The target is heat shock protein 15 from Bacteroidota, possibly a single domain of it.

Target sequence: MRLDKFLWSVRLFKTRSIATDECKKSRVKVNGLIAKPSKEINNSDIIEIKYHLYTKTIRIIAIPTQRISAKLVNDFILDITPVEEYAKLDMIRENTSTYKPKWKGRPTKKDRRNIDEFFTNLPKN

Starting nanobody, numbered sequentially along the chain: QVQLQESGGGLVQAGGSLRLSCAVSGIIFSDLFLYWYRQAPGKQRELVAIITKGGTLNYADSAKGRFTISRDNTKNTVYLQMDNLKPEDTAVYYCNALNRYGEYWGQGTQVTVSS

A model of the two together, with the target as the first chain:
Amino acid sequence: MRLDKFLWSVRLFKTRSIATDECKKSRVKVNGLIAKPSKEINNSDIIEIKYHLYTKTIRIIAIPTQRISAKLVNDFILDITPVEEYAKLDMIRENTSTYKPKWKGRPTKKDRRNIDEFFTNLPKN
Amino acid sequence: QVQLQESGGGLVQAGGSLRLSCAVSGIIFSDLFLYWYRQAPGKQRELVAIITKGGTLNYADSAKGRFTISRDNTKNTVYLQMDNLKPEDTAVYYCNALNRYGEYWGQGTQVTVSS
């Protein structure tokens, strides 16, 4: 499966066109190398996605045949983002808000998703 | 030290069955995503089956309806039940495990299906 189709299929981007554009902007690495949208991906590959404020890192568990429901995403990708990247987001929240929600321990995948949507500026993505 | 040890391979006639086992040591088994791959002579290694740490199953088209992956977290063992075997199932079968920190491979076990 192509990298851009995979990223869209596992709901890392709202549309395939956005996934393609982010790859063309050199914001996506596969196994440490900037990858074209057409890069063929495999199980166990490590994907890095550069967002405005942090870099998300995932490991591929399985490759879907089509775009999957949000409930199934954890069967296909494993979030391995270093906790330091999520700490950057916590520091930005403290600087940009008078009310600061606190998280104890590691954020859940849902929490990471909400943070990504907020800082990537695209809830429809 | 992480070790994956396959067993249960051998020679079987077409239409027969085999059960492969992979015993895992040196790592927390319940955190693993577990895979069976196979490689026939002169071919690339191909995925056969996946069982996630949550118990969700995925099969290659060639395995659907004939092969069953399962795990026993109390024995730190993943299984591949292979039924209605065909000569084209002849390959070395590999156990593979994945977690947040790495990927681990067994040495493989030979399966030979005679016509």

Every structure and binding outcome here comes from computation, not measurement.

What comes of changing the binder's threonine 56 to tyrosine and arginine 100 to lysine?

The variant underperforms the starting design in silico, so the start remains the incumbent. In CDR2, Tyr56 packs against the target's Ala62, Asp75 and Phe76 but loses threonine's hydrogen bond to Asp75, which binder residues Thr52 and Gly54 now bond instead. In CDR3, Arg100 hydrogen-bonds to the target backbone at Asp79 and Thr81 and rests on Ile80, whereas lysine only grazes that stretch. Either replacement could be responsible.

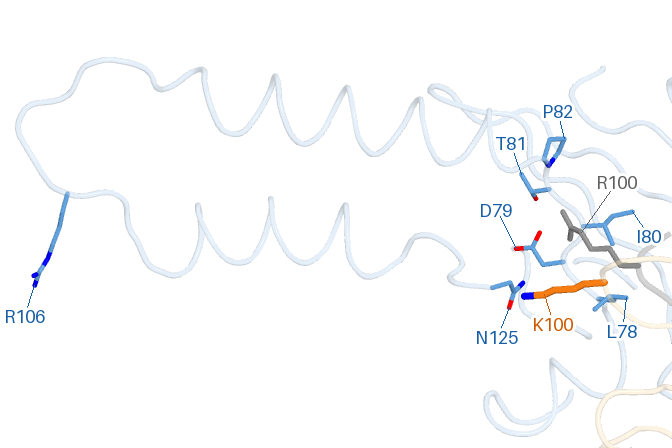
Arginine 100 to lysine near the target's Asp79, Ile80 and Thr81, with the old side chain gray, the new one orange and the target blue. These views use one predicted model apiece and draw its polar contacts as dashes; only those that persist from model to model count as bonds in the text.

How does tyrosine 35 to leucine fare with arginine 100 to phenylalanine?

It underperforms by a wide margin in silico and is dropped. No reliable binding arrangement emerges. Neither new side chain can make its predecessor's hydrogen bonds to the target backbone, from Tyr35 in CDR1 to Ile61 and from Arg100 to Asp79 and Thr81, but their separate effects are unknown.

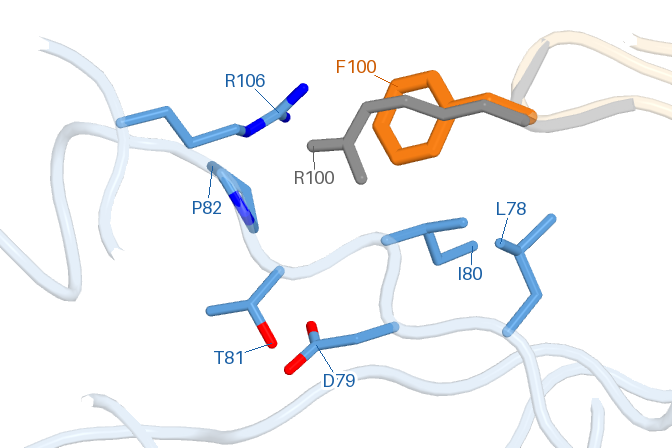
Arginine 100 to phenylalanine, overlaid on the earlier pose near the target's Asp79 and Ile80.

What about tyrosine 35 to phenylalanine with arginine 100 to lysine?

This pair greatly underperforms in silico, leaving the start in place. Phenylalanine keeps the ring but lacks the hydroxyl that bonds to the target's Ile61, and lysine keeps the charge with fewer hydrogen-bond donors. With no dependable model of the complex, neither can be singled out.

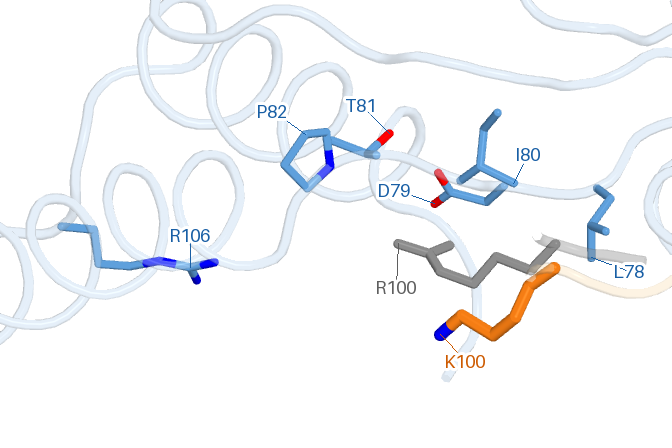
Arginine 100 to lysine beside the target's Asp79, Ile80 and Thr81.

What does phenylalanine 33 to histidine do alone?

It outperforms the start in silico and becomes the incumbent. The smaller, more polar CDR1 ring still packs against the target's Ile61. Elsewhere, the binder's Tyr37 gains a hydrogen bond to the target's Ser44, and its Leu47 and Ile50 meet the target's Asn43, while Arg100 lets go of the target's Asp79 and Ile80. Histidine may allow a better fit across the interface as a whole.

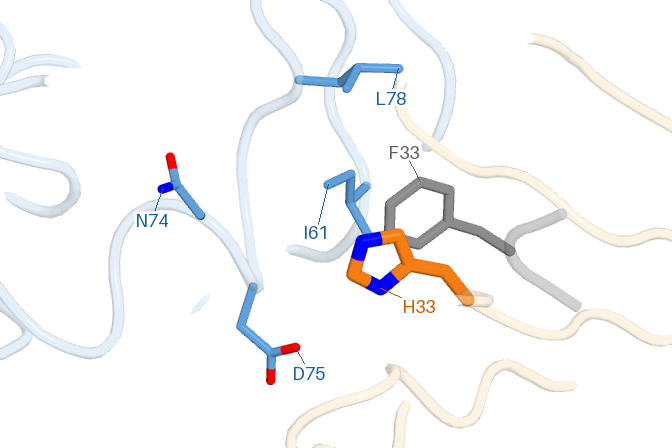
Phenylalanine 33 to histidine near the target's Ile61, Asn74 and Asp75.

How does the design respond to asparagine 58 to glutamine?

It matches the incumbent in silico and is not adopted. Both amides hydrogen-bond from CDR2 to the backbone of the target's Ile63, so the extra length seems tolerated. The binder's Tyr37 loses the target's Ser44, and its Ile50 loses Asn43, at no evident cost.

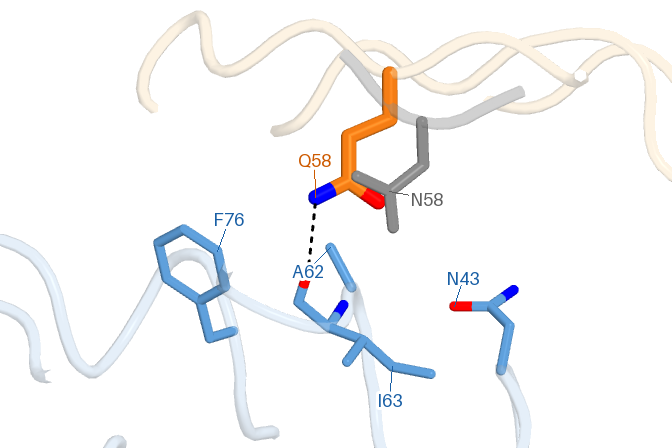
Asparagine 58 to glutamine beside the target's Ala62 and Ile63.

What follows from arginine 100 to histidine and glutamate 103 to arginine?

The variant heavily underperforms in silico and is discarded. Its placement on the target is uncertain. In the incumbent, Arg100 only brushes the target's Leu78, but Glu103 in CDR3 forms a salt bridge with the target's Arg59. Setting two positive charges face to face is a plausible cause, though not an isolated one.

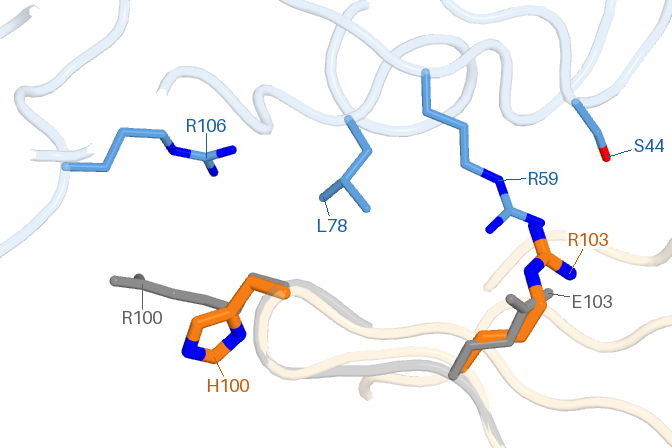
Glutamate 103 to arginine and arginine 100 to histidine, overlaid on the earlier pose near the target's Arg59 and Leu78.

Where do asparagine 58 to leucine and asparagine 99 to isoleucine lead?

Together they underperform in silico, and the incumbent stays. Leu58 cannot make the side-chain hydrogen bond to the target's Ile63 and scarcely reaches Ala62 and Phe76. CDR3 position 99 skims the target's Leu78 either way. The binder shifts, gaining Thr56 packing on the target's Asp75 but losing contacts at Asn43 and Ser44, perhaps because the amide at 58 anchored it.

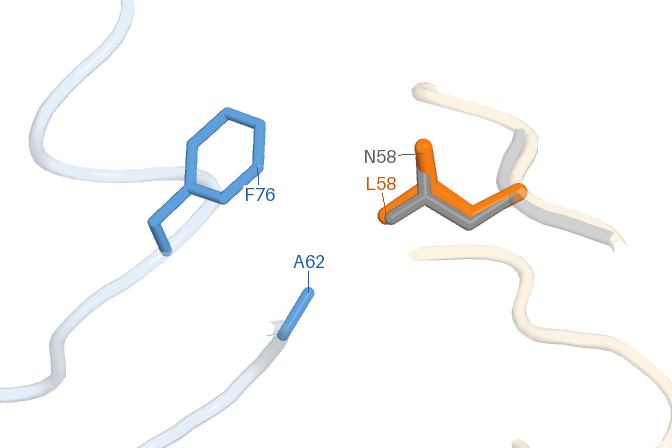
Asparagine 58 to leucine near the target's Ala62 and Phe76, with the old binder overlaid on the new pose.

What happens when threonine 56 to isoleucine accompanies asparagine 58 to glutamine?

The pair outperforms the incumbent in silico, and both replacements are kept. Thr56 hydrogen-bonds to the target's Asp75 and touches Phe76, while Ile56 packs against both of these helix residues. Gln58 preserves the bond to the target's Ile63, and the binder's Ile50 loses its contact with Asn43. Since glutamine alone makes no difference, the gain probably comes from isoleucine's larger nonpolar surface, at least alongside Gln58.

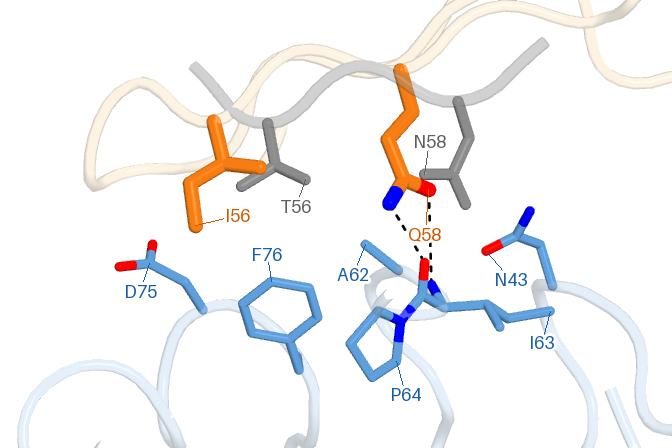
Threonine 56 to isoleucine and asparagine 58 to glutamine near the target's Ile63, Asp75 and Phe76.

How do histidine 33 to aspartate and glycine 102 to leucine compare?

They underperform severely in silico and are not kept. No trustworthy complex is predicted. Aspartate puts a charge where a ring lay against the target's hydrophobic Ile61, which may be costly. Gly102 has no lasting target contact, though leucine could alter the shape of CDR3.

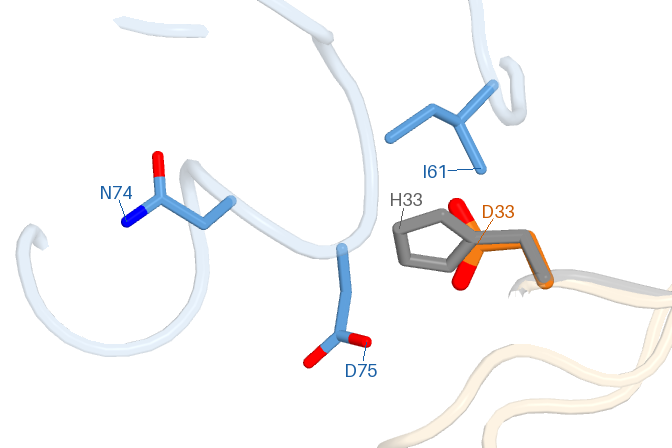
Histidine 33 to aspartate, overlaid on the earlier pose near the target's Ile61 and Asp75.

What is the effect of glycine 54 to histidine with asparagine 99 to leucine?

In silico, the variant underperforms by a large margin and is set aside. Gly54 bonds to the target's Asp75 through its backbone, and His54 both bonds to and packs against that residue. Position 99 still only grazes the target's Leu78. However, the binder moves and its Ile50 leaves the target's Ala62, so a side chain at 54 may disturb how CDR2 sits.

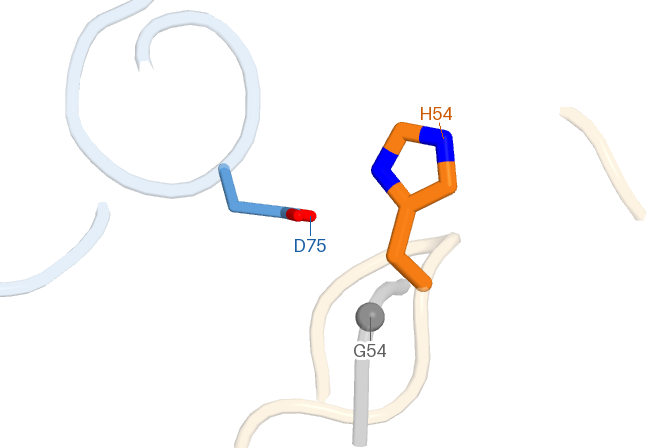
Glycine 54 to histidine beside the target's Asp75.

And threonine 52 to serine with tyrosine 101 to phenylalanine?

The variant performs on a par with the incumbent in silico, and neither replacement is retained. Although the binder shifts, Ser52 keeps threonine's hydrogen bond and packing with the target's Asp75, suggesting that either small hydroxyl side chain serves. Neither ring at CDR3 position 101 holds a target contact.

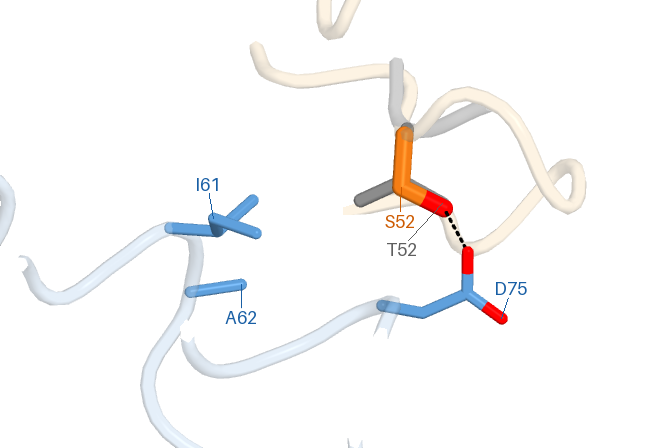
Threonine 52 to serine near the target's Ile61, Ala62 and Asp75.

What do glutamine 58 to methionine and glutamate 103 to phenylalanine bring?

They sharply underperform in silico, so the incumbent stands. Met58 rests on the target's Ala62 without the bond to Ile63, and Phe103 lies against the target's Arg59 without a salt bridge. The binder is displaced, and its Ile56 loses the target's Phe76. Packing appears to be a poor substitute for at least one of these polar links.

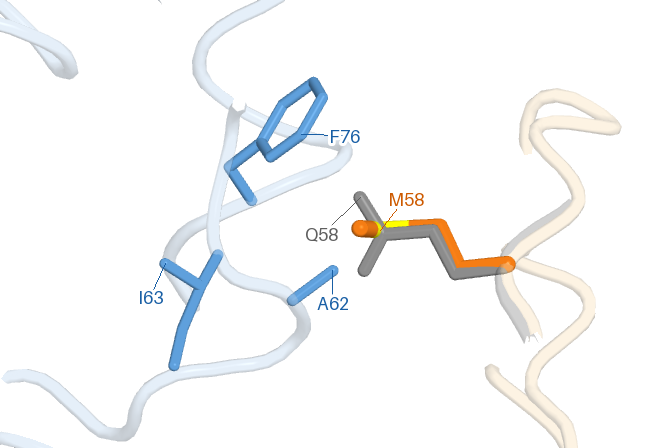
Glutamine 58 to methionine near the target's Ala62 and Ile63, with the old binder overlaid on the new pose.

How does isoleucine 50 to histidine do alongside glutamine 58 to tryptophan?

This variant greatly underperforms in silico and is rejected. The prediction settles on no convincing arrangement. Histidine brings polarity to the CDR2 position that packs on the target's Ala62, while tryptophan replaces the amide bonded to Ile63 with a bulky ring. Either could spoil the fit against this target loop.

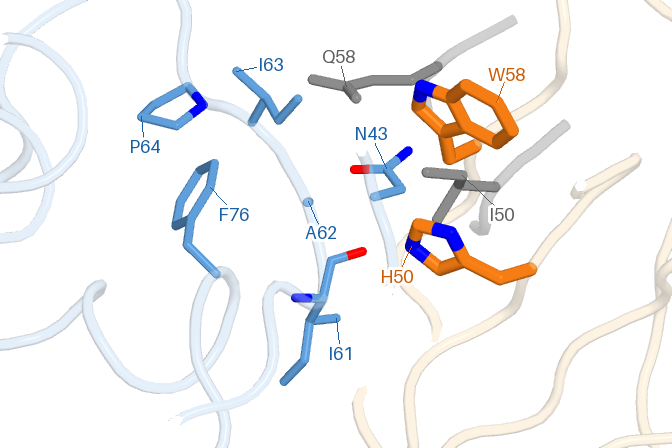
Isoleucine 50 to histidine and glutamine 58 to tryptophan near the target's Ala62 and Ile63.

What does aspartate 31 to glutamate do?

It ties with the incumbent in silico and is not taken up. This CDR1 position makes no persistent target contact with either residue, and the charge is unchanged.

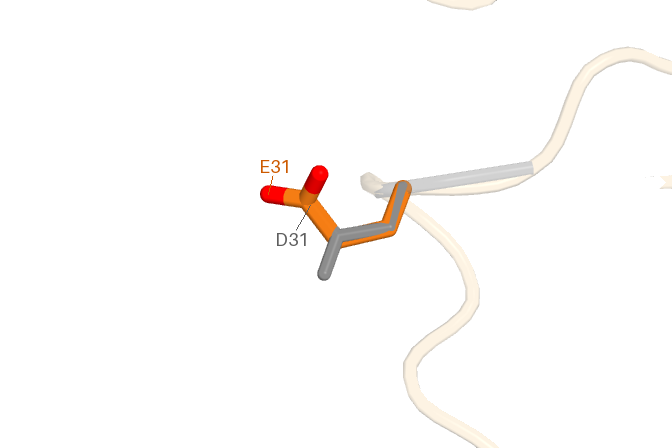
Aspartate 31 to glutamate, with the old binder overlaid on the new pose and no target residue close enough to draw.

What about tyrosine 101 to phenylalanine with glycine 102 to serine?

The combination underperforms in silico and is left behind. Neither position engages the target steadily before or after, so contacts do not explain the result. Phe101 appeared in an earlier neutral pair, which tentatively points to the loss of glycine's flexibility.

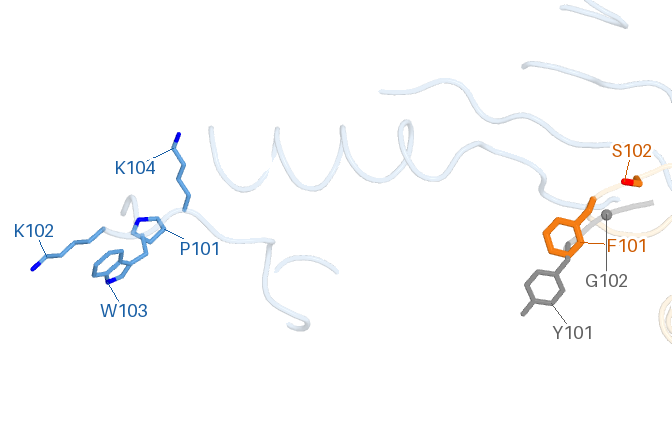
Tyrosine 101 to phenylalanine and glycine 102 to serine near the target's Pro101, Lys102 and Trp103.

How do threonine 52 to tyrosine and glycine 54 to tyrosine fare?

They underperform badly in silico, and the incumbent holds. The binder finds no well-defined position. Both original residues are small and hydrogen-bond to the target's Asp75, so two large rings probably crowd that site.

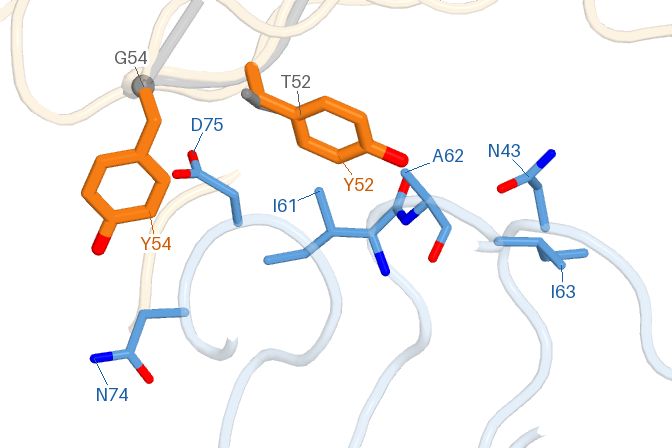
Threonine 52 to tyrosine and glycine 54 to tyrosine, overlaid on the earlier pose near the target's Asn74 and Asp75.

What results from histidine 33 to lysine and tyrosine 101 to aspartate?

The variant underperforms by a long way in silico and is dropped. Again the modelled complex is unreliable. Tyr101 has no stable target contact to lose, whereas lysine removes the ring lying on the target's Ile61. Both charged replacements at 33 thus accompany large losses, though neither is tested alone.

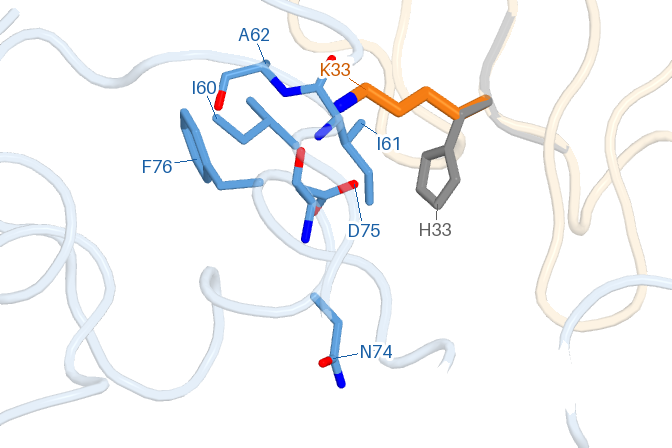
Histidine 33 to lysine, overlaid on the earlier pose near the target's Ile61 and Asp75.

What happens with serine 30 to lysine and tyrosine 35 to phenylalanine?

This variant outperforms the incumbent in silico and takes its place. CDR1 position 30 stays out of steady contact. Phe35 trades tyrosine's backbone hydrogen bond for packing on the target's Ile61, and the binder's framework Tyr37 gains a hydrogen bond to the target's Asn43. The credit cannot be divided, but the hydroxyl at 35 is evidently dispensable here. The earlier loss with Phe35 may reflect its partner, Lys100, or the different surrounding sequence.

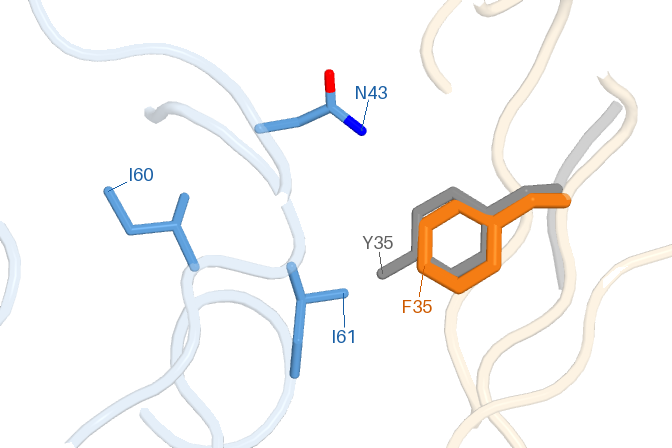
Tyrosine 35 to phenylalanine near the target's Asn43 and Ile61.

That variant is the best overall. It carries Lys30, His33, Phe35, Ile56 and Gln58, far outperforms the start in silico, and has a confidently predicted interface.

Final sequence: QVQLQESGGGLVQAGGSLRLSCAVSGIIFKDLHLFWYRQAPGKQRELVAIITKGGILQYADSAKGRFTISRDNTKNTVYLQMDNLKPEDTAVYYCNALNRYGEYWGQGTQVTVSS

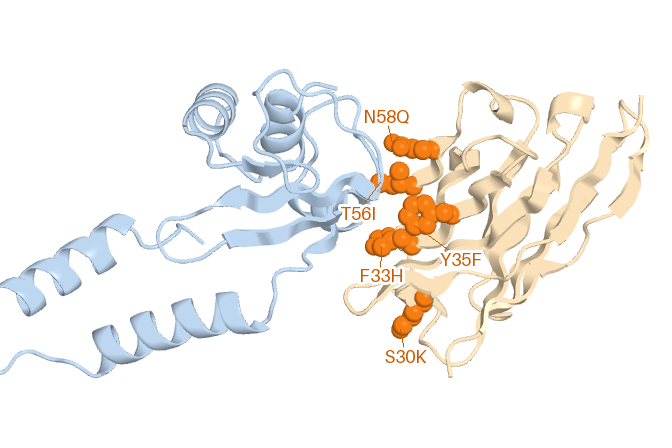
The whole final complex, with the target pale blue, the binder pale orange and side chains that differ from the start as orange spheres.

What does this target want from a binder?

Along the target's loop from Ile61 to Ile63, the predictions favor histidine at binder position 33 and an aromatic ring at 35 against Ile61, isoleucine at 50 against Ala62, and an amide at 58 bonded to the Ile63 backbone. At the target's helix, they favor a small hydroxyl side chain at 52 and glycine at 54, both bonding to Asp75, with isoleucine at 56 covering Asp75 and Phe76. The binder's Tyr37 bonds to the target's Asn43, its Leu98 packs on the target's Arg59 and Leu78, and an acidic side chain at 103 pairs with Arg59.

The predictions disfavor charge at binder position 33, bulk at 52 or 54, hydrophobic residues at 58, and giving up Glu103 or Gly102. Variants replacing Arg100 also do worse. These cautions all rest on paired replacements, so each is an inference about the individual position.